The starting design was an antibody Fv that sat across helices and a neighboring strand of its target, an SCP-2 sterol transfer family protein from Pseudomonadota.

The target sequence: MPTFIDTLKLRLLLAASMPLMRRAEARSERFRAMLHEESFVLQIRTRDGAGGYYELRDGTLRLRGGIHARPDLTQHWERSRDAVKVMLSRDETDMLRAVEAGQCRMQGRFAVALWFNEAMKIARPH

The starting design: VH: QVQLVQSGAEVKKPGSSVKVSCKASGGSKYYDIISWVRQAPGQGLEYLGWILIRLDYTKYNEKFKGRVTITADKSTSTAYMELSSLRSEDTAVYYCARSENPFGTGTDDEEYWGQGTMVTVSS VL: DVVMTQSPLSLPVTLGQPASISCRSSQSVVDEDGFNNLYWFQQRPGQSPRRLIYKASNRDSGVPDRFSGSGSGTDFTLKISRVEAEDVGVYYCMQALNFPFTFGQGTKLEIK

Predicted structure:
Amino acid sequence: MPTFIDTLKLRLLLAASMPLMRRAEARSERFRAMLHEESFVLQIRTRDGAGGYYELRDGTLRLRGGIHARPDLTQHWERSRDAVKVMLSRDETDMLRAVEAGQCRMQGRFAVALWFNEAMKIARPH
Amino acid sequence: QVQLVQSGAEVKKPGSSVKVSCKASGGSKYYDIISWVRQAPGQGLEYLGWILIRLDYTKYNEKFKGRVTITADKSTSTAYMELSSLRSEDTAVYYCARSENPFGTGTDDEEYWGQGTMVTVSS
Amino acid sequence: DVVMTQSPLSLPVTLGQPASISCRSSQSVVDEDGFNNLYWFQQRPGQSPRRLIYKASNRDSGVPDRFSGSGSGTDFTLKISRVEAEDVGVYYCMQALNFPFTFGQGTKLEIK
């Protein structure tokens, strides 16, 4: 029961991030520049069965379901609730604390995590 | 290109502290992660900890039981490692190293090392 | 802490001959994606360490192809197909799956 709600919250948060980032693209020159500073696949996986991946290619960011064959960074979350908490947090060190607490393990290019956190900061409503 | 320049050799008495600096140049200030590793004479390498300079976020090897403190000055891109309550077994060359991933799942990222700082602890 | 054990600790080799260094971890260094978090470093006399191999089998840029890494799980090998004079130094394996990252004791390679 709690696991189902937690996975649903994460799926909804991932989906909602896309219109927020599209709005940021329209409104922020910084965000538009960031879209061309990187190219990556960011895989999000949870042990409780949620996830998806962001793909940034040629200045275009997309969100897709499932597991990508060759992600640049994978975030392995123990629980969807922990991923939601970190994604909603305004404290960038909460991701690092989650790793130290064993709630998340990261594999690949850590710079992708820093890019994504900066992008979300710009995209957030005030 | 990335360069890491460390402070000079030090001789210390037991019970005192040492602070070694590591100045990074030529890299991205957003993603500078400085690791500290030491090597006792004739011995292998031992990991002390790391700092993500932008976030002032540190991780320590618990073996040092709070004796190690890693800090940074963002404005100069300089990391510092302080080791307190020095013992003779702390005699070692102390290296700083720069990489992009502090969590250990390796990449083909370039890794750069400082020249090393000899710290000698003797009475 | 993960204990890394190297063998041999001293490796005298004739120029032009192969060399092989073993590294064993006290627990698996395989991550959830199936990658081996095992790294090989070379330290020439009087120099800082240099990474040779990442993720067990991938050569770093500028590392000669006579160096190769292999193995999985807990057992790993660094091979030098034809030892050259510049290969003298100490070789370390390191695991980087679990903090603190830990090194083997080192293998000193010398020319006979």

Numbering runs sequentially along each chain, and binder residues are labeled heavy or light. Heavy I33, N101, P102 and F103 gathered around target F110, while heavy Y57 and K59 met the helix carrying target L96 and E100. To one side, light E32 and D33 formed salt bridges with target arginines. All structures were computed, and calculation, with no measurement, decided whether a mutation strengthened, weakened or maintained binding.

The first candidate combined heavy L52F and P102L with light D31E and F35P, and it scored far below the starting design. Heavy P102 had rested on target F110, heavy L52 had grazed target L96 and F110, and light D31 had lain against target Q107. The mutant could not be placed reliably, so no single mutation could be blamed.

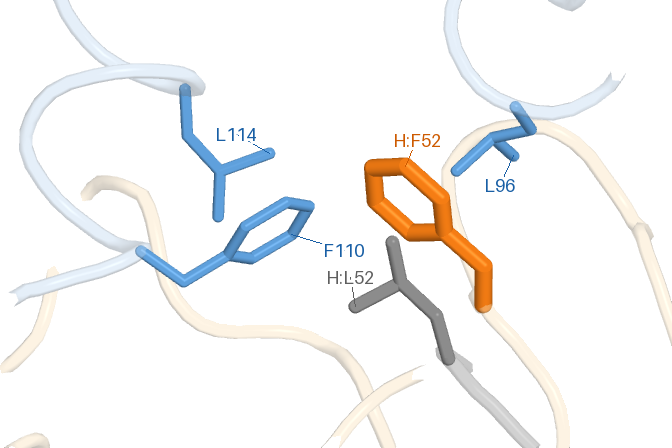
Heavy L52F is shown with the old side chain in gray, the new one in orange, and target L96, F110 and L114 in blue. Only one of the repeated predictions is pictured each time, with dashes for its possible hydrogen bonds; the discussion ignores those that don't recur across predictions.

Heavy P102M, tried alone, came out behind in the prediction. The proline's contact with target F110 gave way to an uncertain binding arrangement. Methionine is also nonpolar, but proline restrains the backbone, and that restraint may have helped shape CDR-H3.

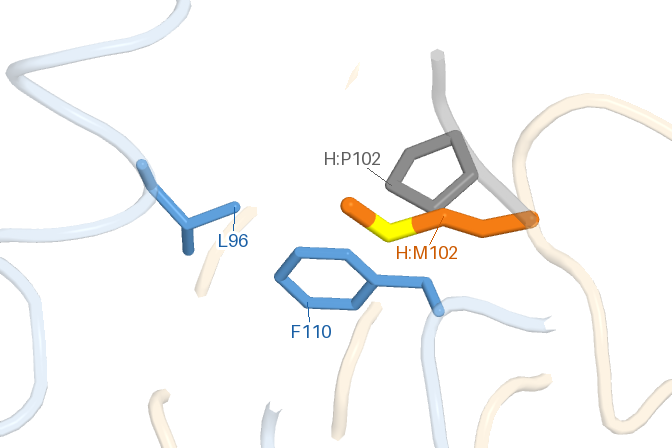
Heavy P102M is shown with target L96 and F110.

Next came heavy Y57M, which the calculation strongly disfavored. The tyrosine had lain against target T93, L96 and E100, hydrogen bonding to that glutamate and to the leucine's backbone. No dependable pose emerged with methionine, which offers neither a flat ring nor a hydroxyl. This partly polar helix surface probably suited a side chain with both.

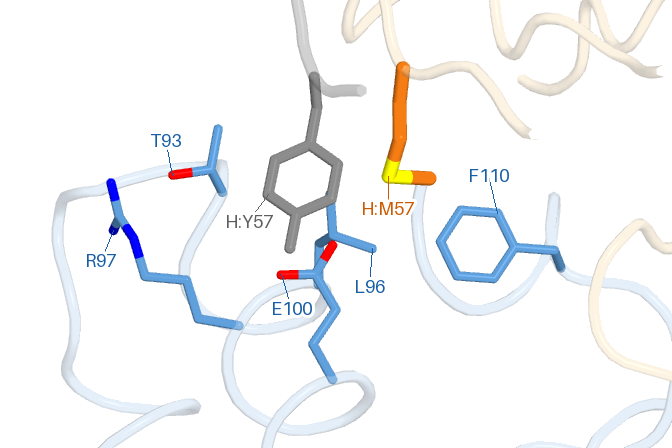
Heavy Y57M appears beside target T93, L96, R97, E100 and F110.

Heavy G104T scored above the starting design and became the current lead. The glycine had made no lasting contact, whereas threonine settled against target M106 and F110, plausibly filling an empty space. The interface also shifted elsewhere: heavy K29 gained a salt bridge to target E37 and heavy Y30 reached target E38 and A111, while the losses included the salt bridge from heavy R54 to target E92.

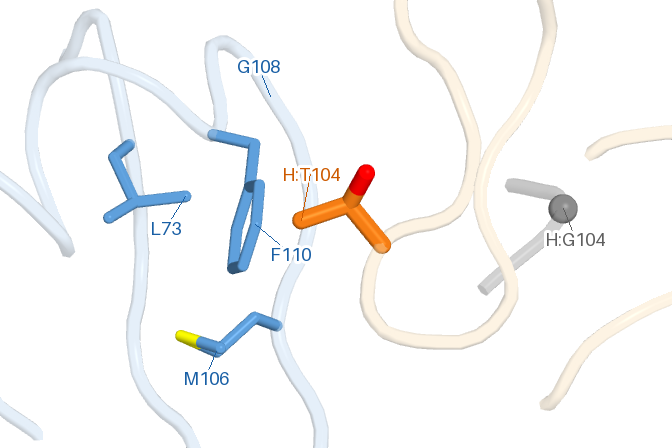
Heavy G104T is shown with target L73, M106, G108 and F110, the old binder laid onto the new pose.

Onto that lead went heavy R54K and F103L with light E32R and N98Q, a set that came out ahead and was carried forward. Light E32 had sat near the like-charged target E78. Arginine made a salt bridge there instead, although it traded attraction to target R105 for repulsion. Heavy K54 retained a salt bridge to target E118, heavy L103 kept target F110 but let go of target L96 and V99, and light Q98 stayed off the interface. The new charge pairing may have helped, but the gain belonged to the group.

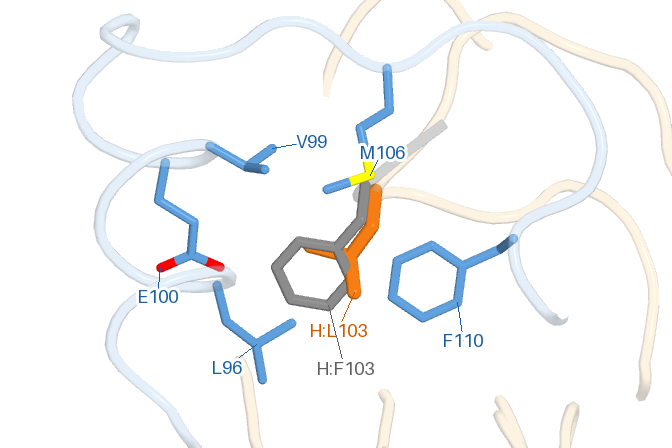
Heavy F103L is drawn among target L96, V99, E100, M106 and F110.

A candidate carrying heavy Y31I, L52A and N101T with light D33P fell far behind the current lead. The original heavy residues had all touched target F110, with heavy L52 also reaching target L96 and L114, and light D33 had paired with target R105. The prediction settled on no trustworthy complex. Thinner hydrophobic cover and a missing charge were both possible causes.

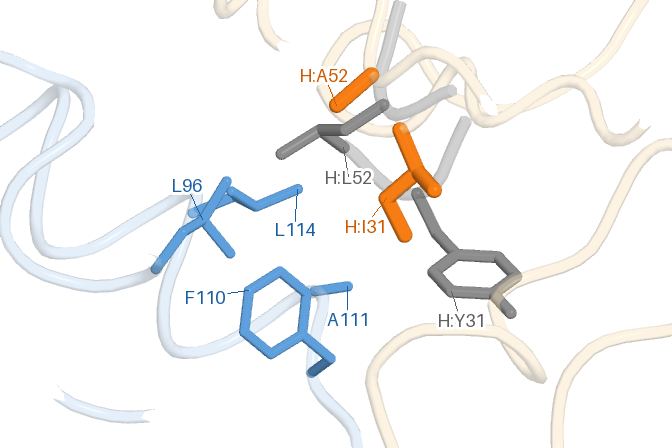
Heavy Y31I and L52A are shown with target L96, F110, A111 and L114.

Heavy K29I, S99G and N101V, together with light F35Y, scored far below the lead. Isoleucine gave up the salt bridge from heavy K29 to target E37, and neighboring heavy Y30 lost its hold on target E37 and W115. Heavy V101 left target F110, and heavy position 99 made no steady contact in either form. Gains such as light Y35 against target Q107 apparently did not compensate, though the individual effects could not be separated.

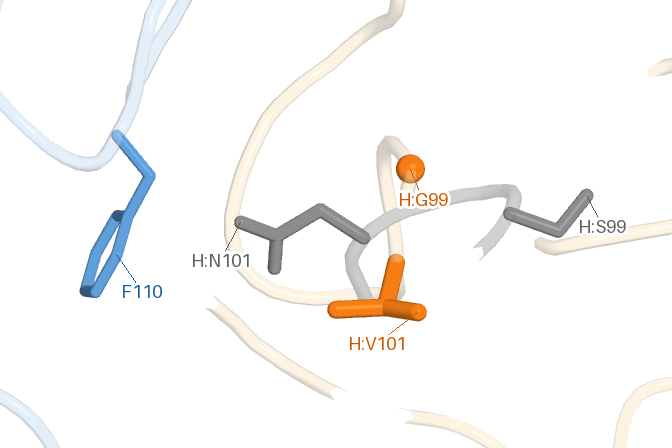
Heavy N101V and S99G appear with target F110.

Heavy N101A on its own was favored by the calculation and became the current lead. Alanine gave up the asparagine's contact with target F110, but heavy E100 now lay against that residue and hydrogen bonded to its backbone, and heavy L103 reached target L96. Salt bridges from heavy K29 and K54 disappeared, as did a repulsion between the latter and target R30. The small side chain may have let its neighbors settle more closely. Because the valine had also left target F110, that loss alone was unlikely to explain the previous result.

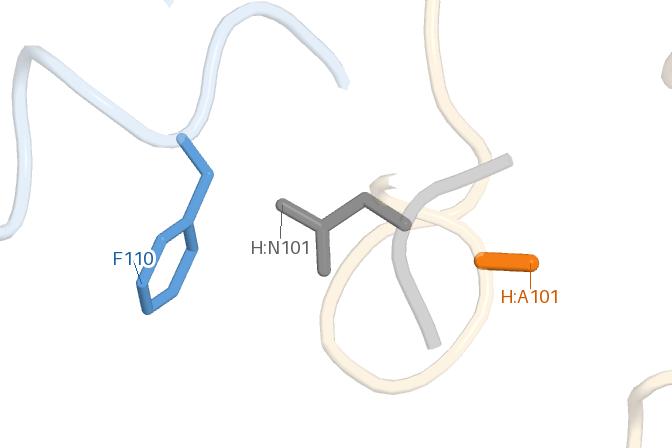
Heavy N101A is shown beside target F110.

With heavy G106Q, the design came out far behind. Glycine had only brushed target G108, and glutamine made fuller contact, while light R32 lost a backbone hydrogen bond to target R47. These contacts hardly explained so large a drop. Perhaps the loop needed a backbone shape that glycine adopts more easily.

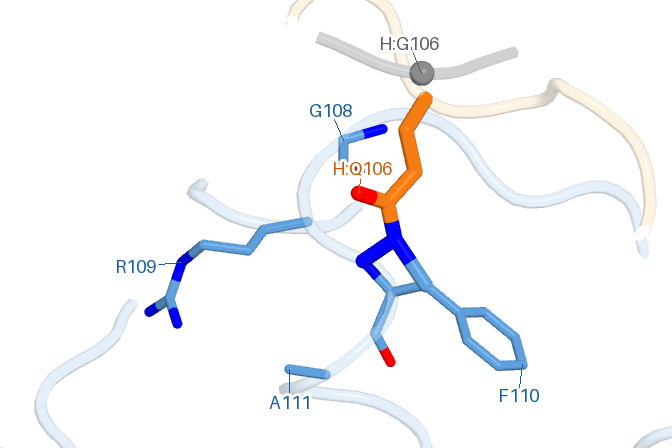
Heavy G106Q is drawn with target G108, R109, F110 and A111.

Heavy L52F, this time alone, was strongly disfavored. Leucine had contacted target L96 and L114, and phenylalanine kept both while adding target F110. No lost contact accounted for the result. The larger, stiffer ring may have fitted this hydrophobic patch poorly even while touching more of it.

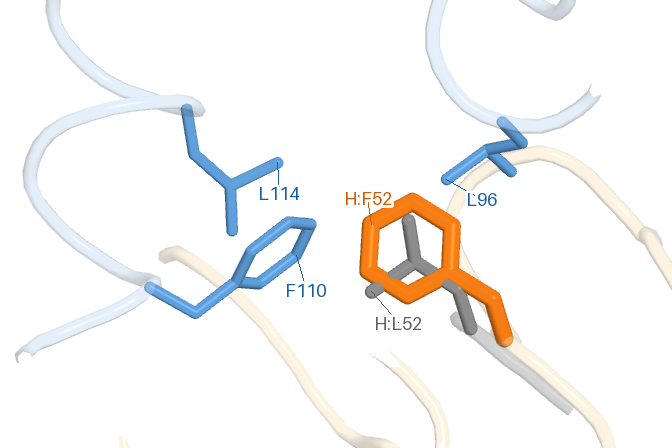
Heavy L52F appears with target L96, F110 and L114.

The next candidate joined heavy T104V and T107S to light R32S and F101Y, and it scored far below the current lead. In the lead, heavy T104 hydrogen bonded to the backbone of target M106 and G108. Valine, similar in shape but without a hydroxyl, made only nonpolar contact. Heavy S107 drew back from target G108, light S32 lost the salt bridge to target E78 while hydrogen bonding to target R105, and light position 101 remained out of contact. The lost polar pairings were a plausible cause, though none was tested separately.

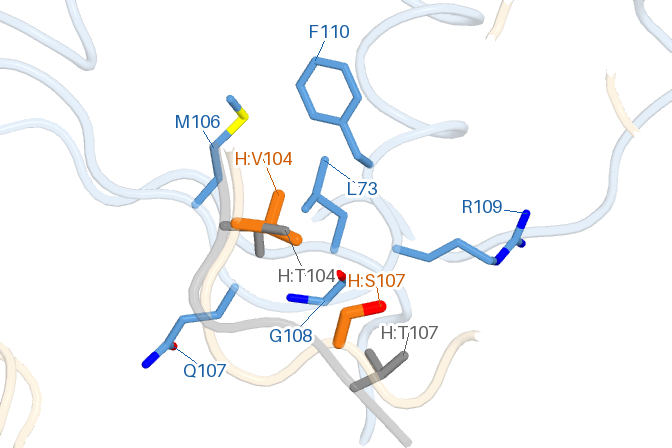
Heavy T104V and T107S are shown with target L73 and the stretch from M106 to F110.

Heavy L103R came out far behind in the prediction. Leucine had nestled against target L96 and F110, whereas arginine found no stable partner, and heavy I33 and E100 also lost target F110. Although heavy A101 and P102 moved onto that ring, the likely problem was a charged group offered to a nonpolar surface.

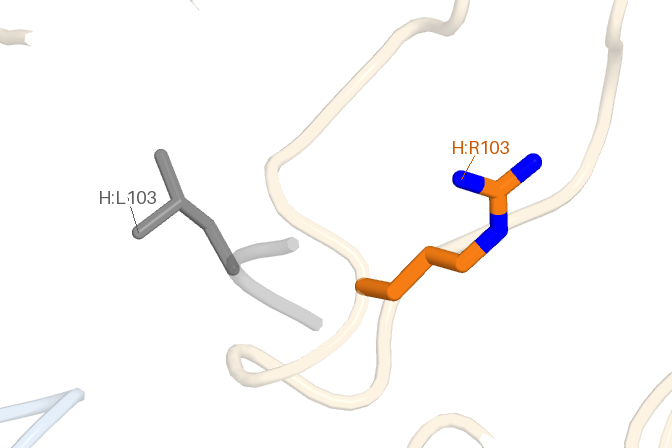
Heavy L103R is shown with the old binder laid onto the new pose and no target residue drawn.

Heavy I33F, L55Y and T105S with light R32E were heavily disfavored as a group. Heavy F33 stayed on target F110, heavy Y55 exchanged target L96 for T93 and L114 and hydrogen bonded to target N117, and heavy S105 kept the backbone pairing with target M106. Light E32 formed salt bridges with target R47 and R105 but again faced target E78. That repulsion may have contributed, as may the uncovering of target L96, which heavy L103 also left.

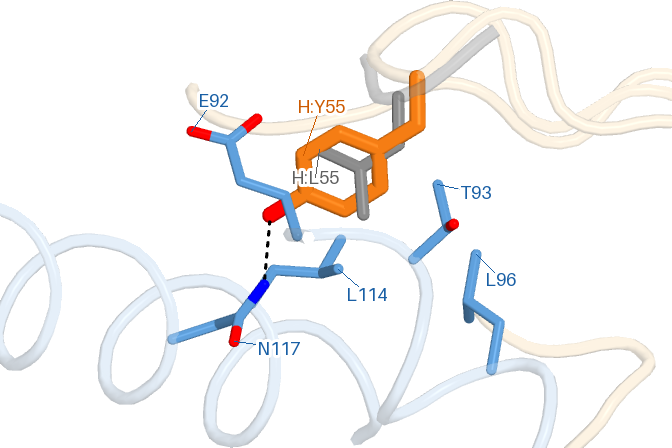
Heavy L55Y is drawn among target E92, T93, L96, L114 and N117.

Heavy L103Q scored far below the lead. Where leucine had covered target L96 and F110, glutamine left the complex without a convincing pose. Since glutamine is uncharged, this result and the arginine together suggested that the position needed a hydrophobic side chain.

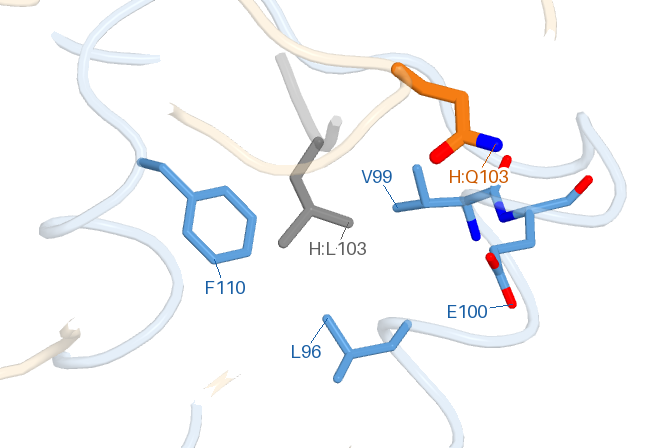
Heavy L103Q is shown with target L96, V99, E100 and F110, the variant laid onto the earlier design's pose.

Light K55T scored about level with the current lead and was not kept. Lysine had only skimmed target Q107, and threonine made no persistent contact, as would fit a peripheral position that contributed little.

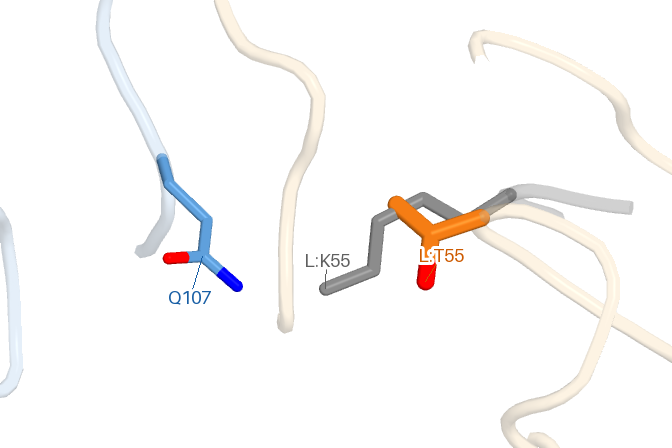
Light K55T appears with target Q107.

The best design overall was therefore the lead established by heavy N101A, which also carried heavy R54K, F103L and G104T and light E32R and N98Q. It scored far above the start, and its interface was predicted with confidence.

Its sequence: VH: QVQLVQSGAEVKKPGSSVKVSCKASGGSKYYDIISWVRQAPGQGLEYLGWILIKLDYTKYNEKFKGRVTITADKSTSTAYMELSSLRSEDTAVYYCARSEAPLTTGTDDEEYWGQGTMVTVSS VL: DVVMTQSPLSLPVTLGQPASISCRSSQSVVDRDGFNNLYWFQQRPGQSPRRLIYKASNRDSGVPDRFSGSGSGTDFTLKISRVEAEDVGVYYCMQALQFPFTFGQGTKLEIK

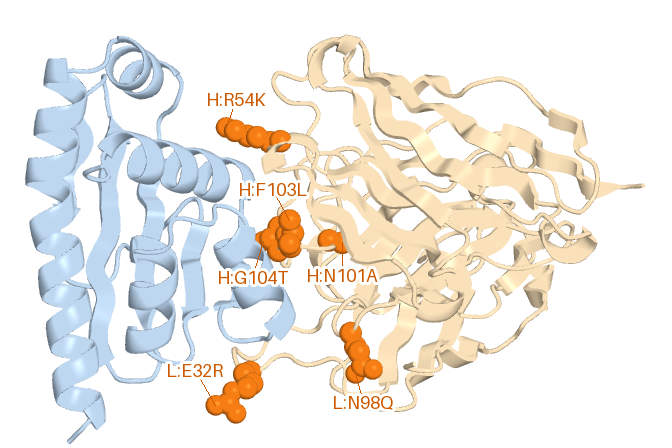
The whole final complex is shown with the target in pale blue, the binder in pale orange, and side chains that differ from the start as orange spheres.

Against this target, the predictions favored a well-fitted nonpolar cover over target L96, F110 and L114, supplied by heavy I33, L52, L55 and L103. Beside it they favored tyrosine at heavy 57, which joined heavy K59 in engaging target E100. In CDR-H3, they preferred a small alanine at heavy 101 and a threonine at heavy 104 that could both lie against target M106 and hydrogen bond to the nearby backbone. At the charged edge, the favored design paired light R32 with target E78 and light D33 with target R47 and R105, although that evidence came only from grouped mutations. The changes to avoid, by these predictions, were polar or charged side chains at heavy 103, phenylalanine at heavy 52, methionine at heavy 57 or 102, and glutamine in place of heavy G106.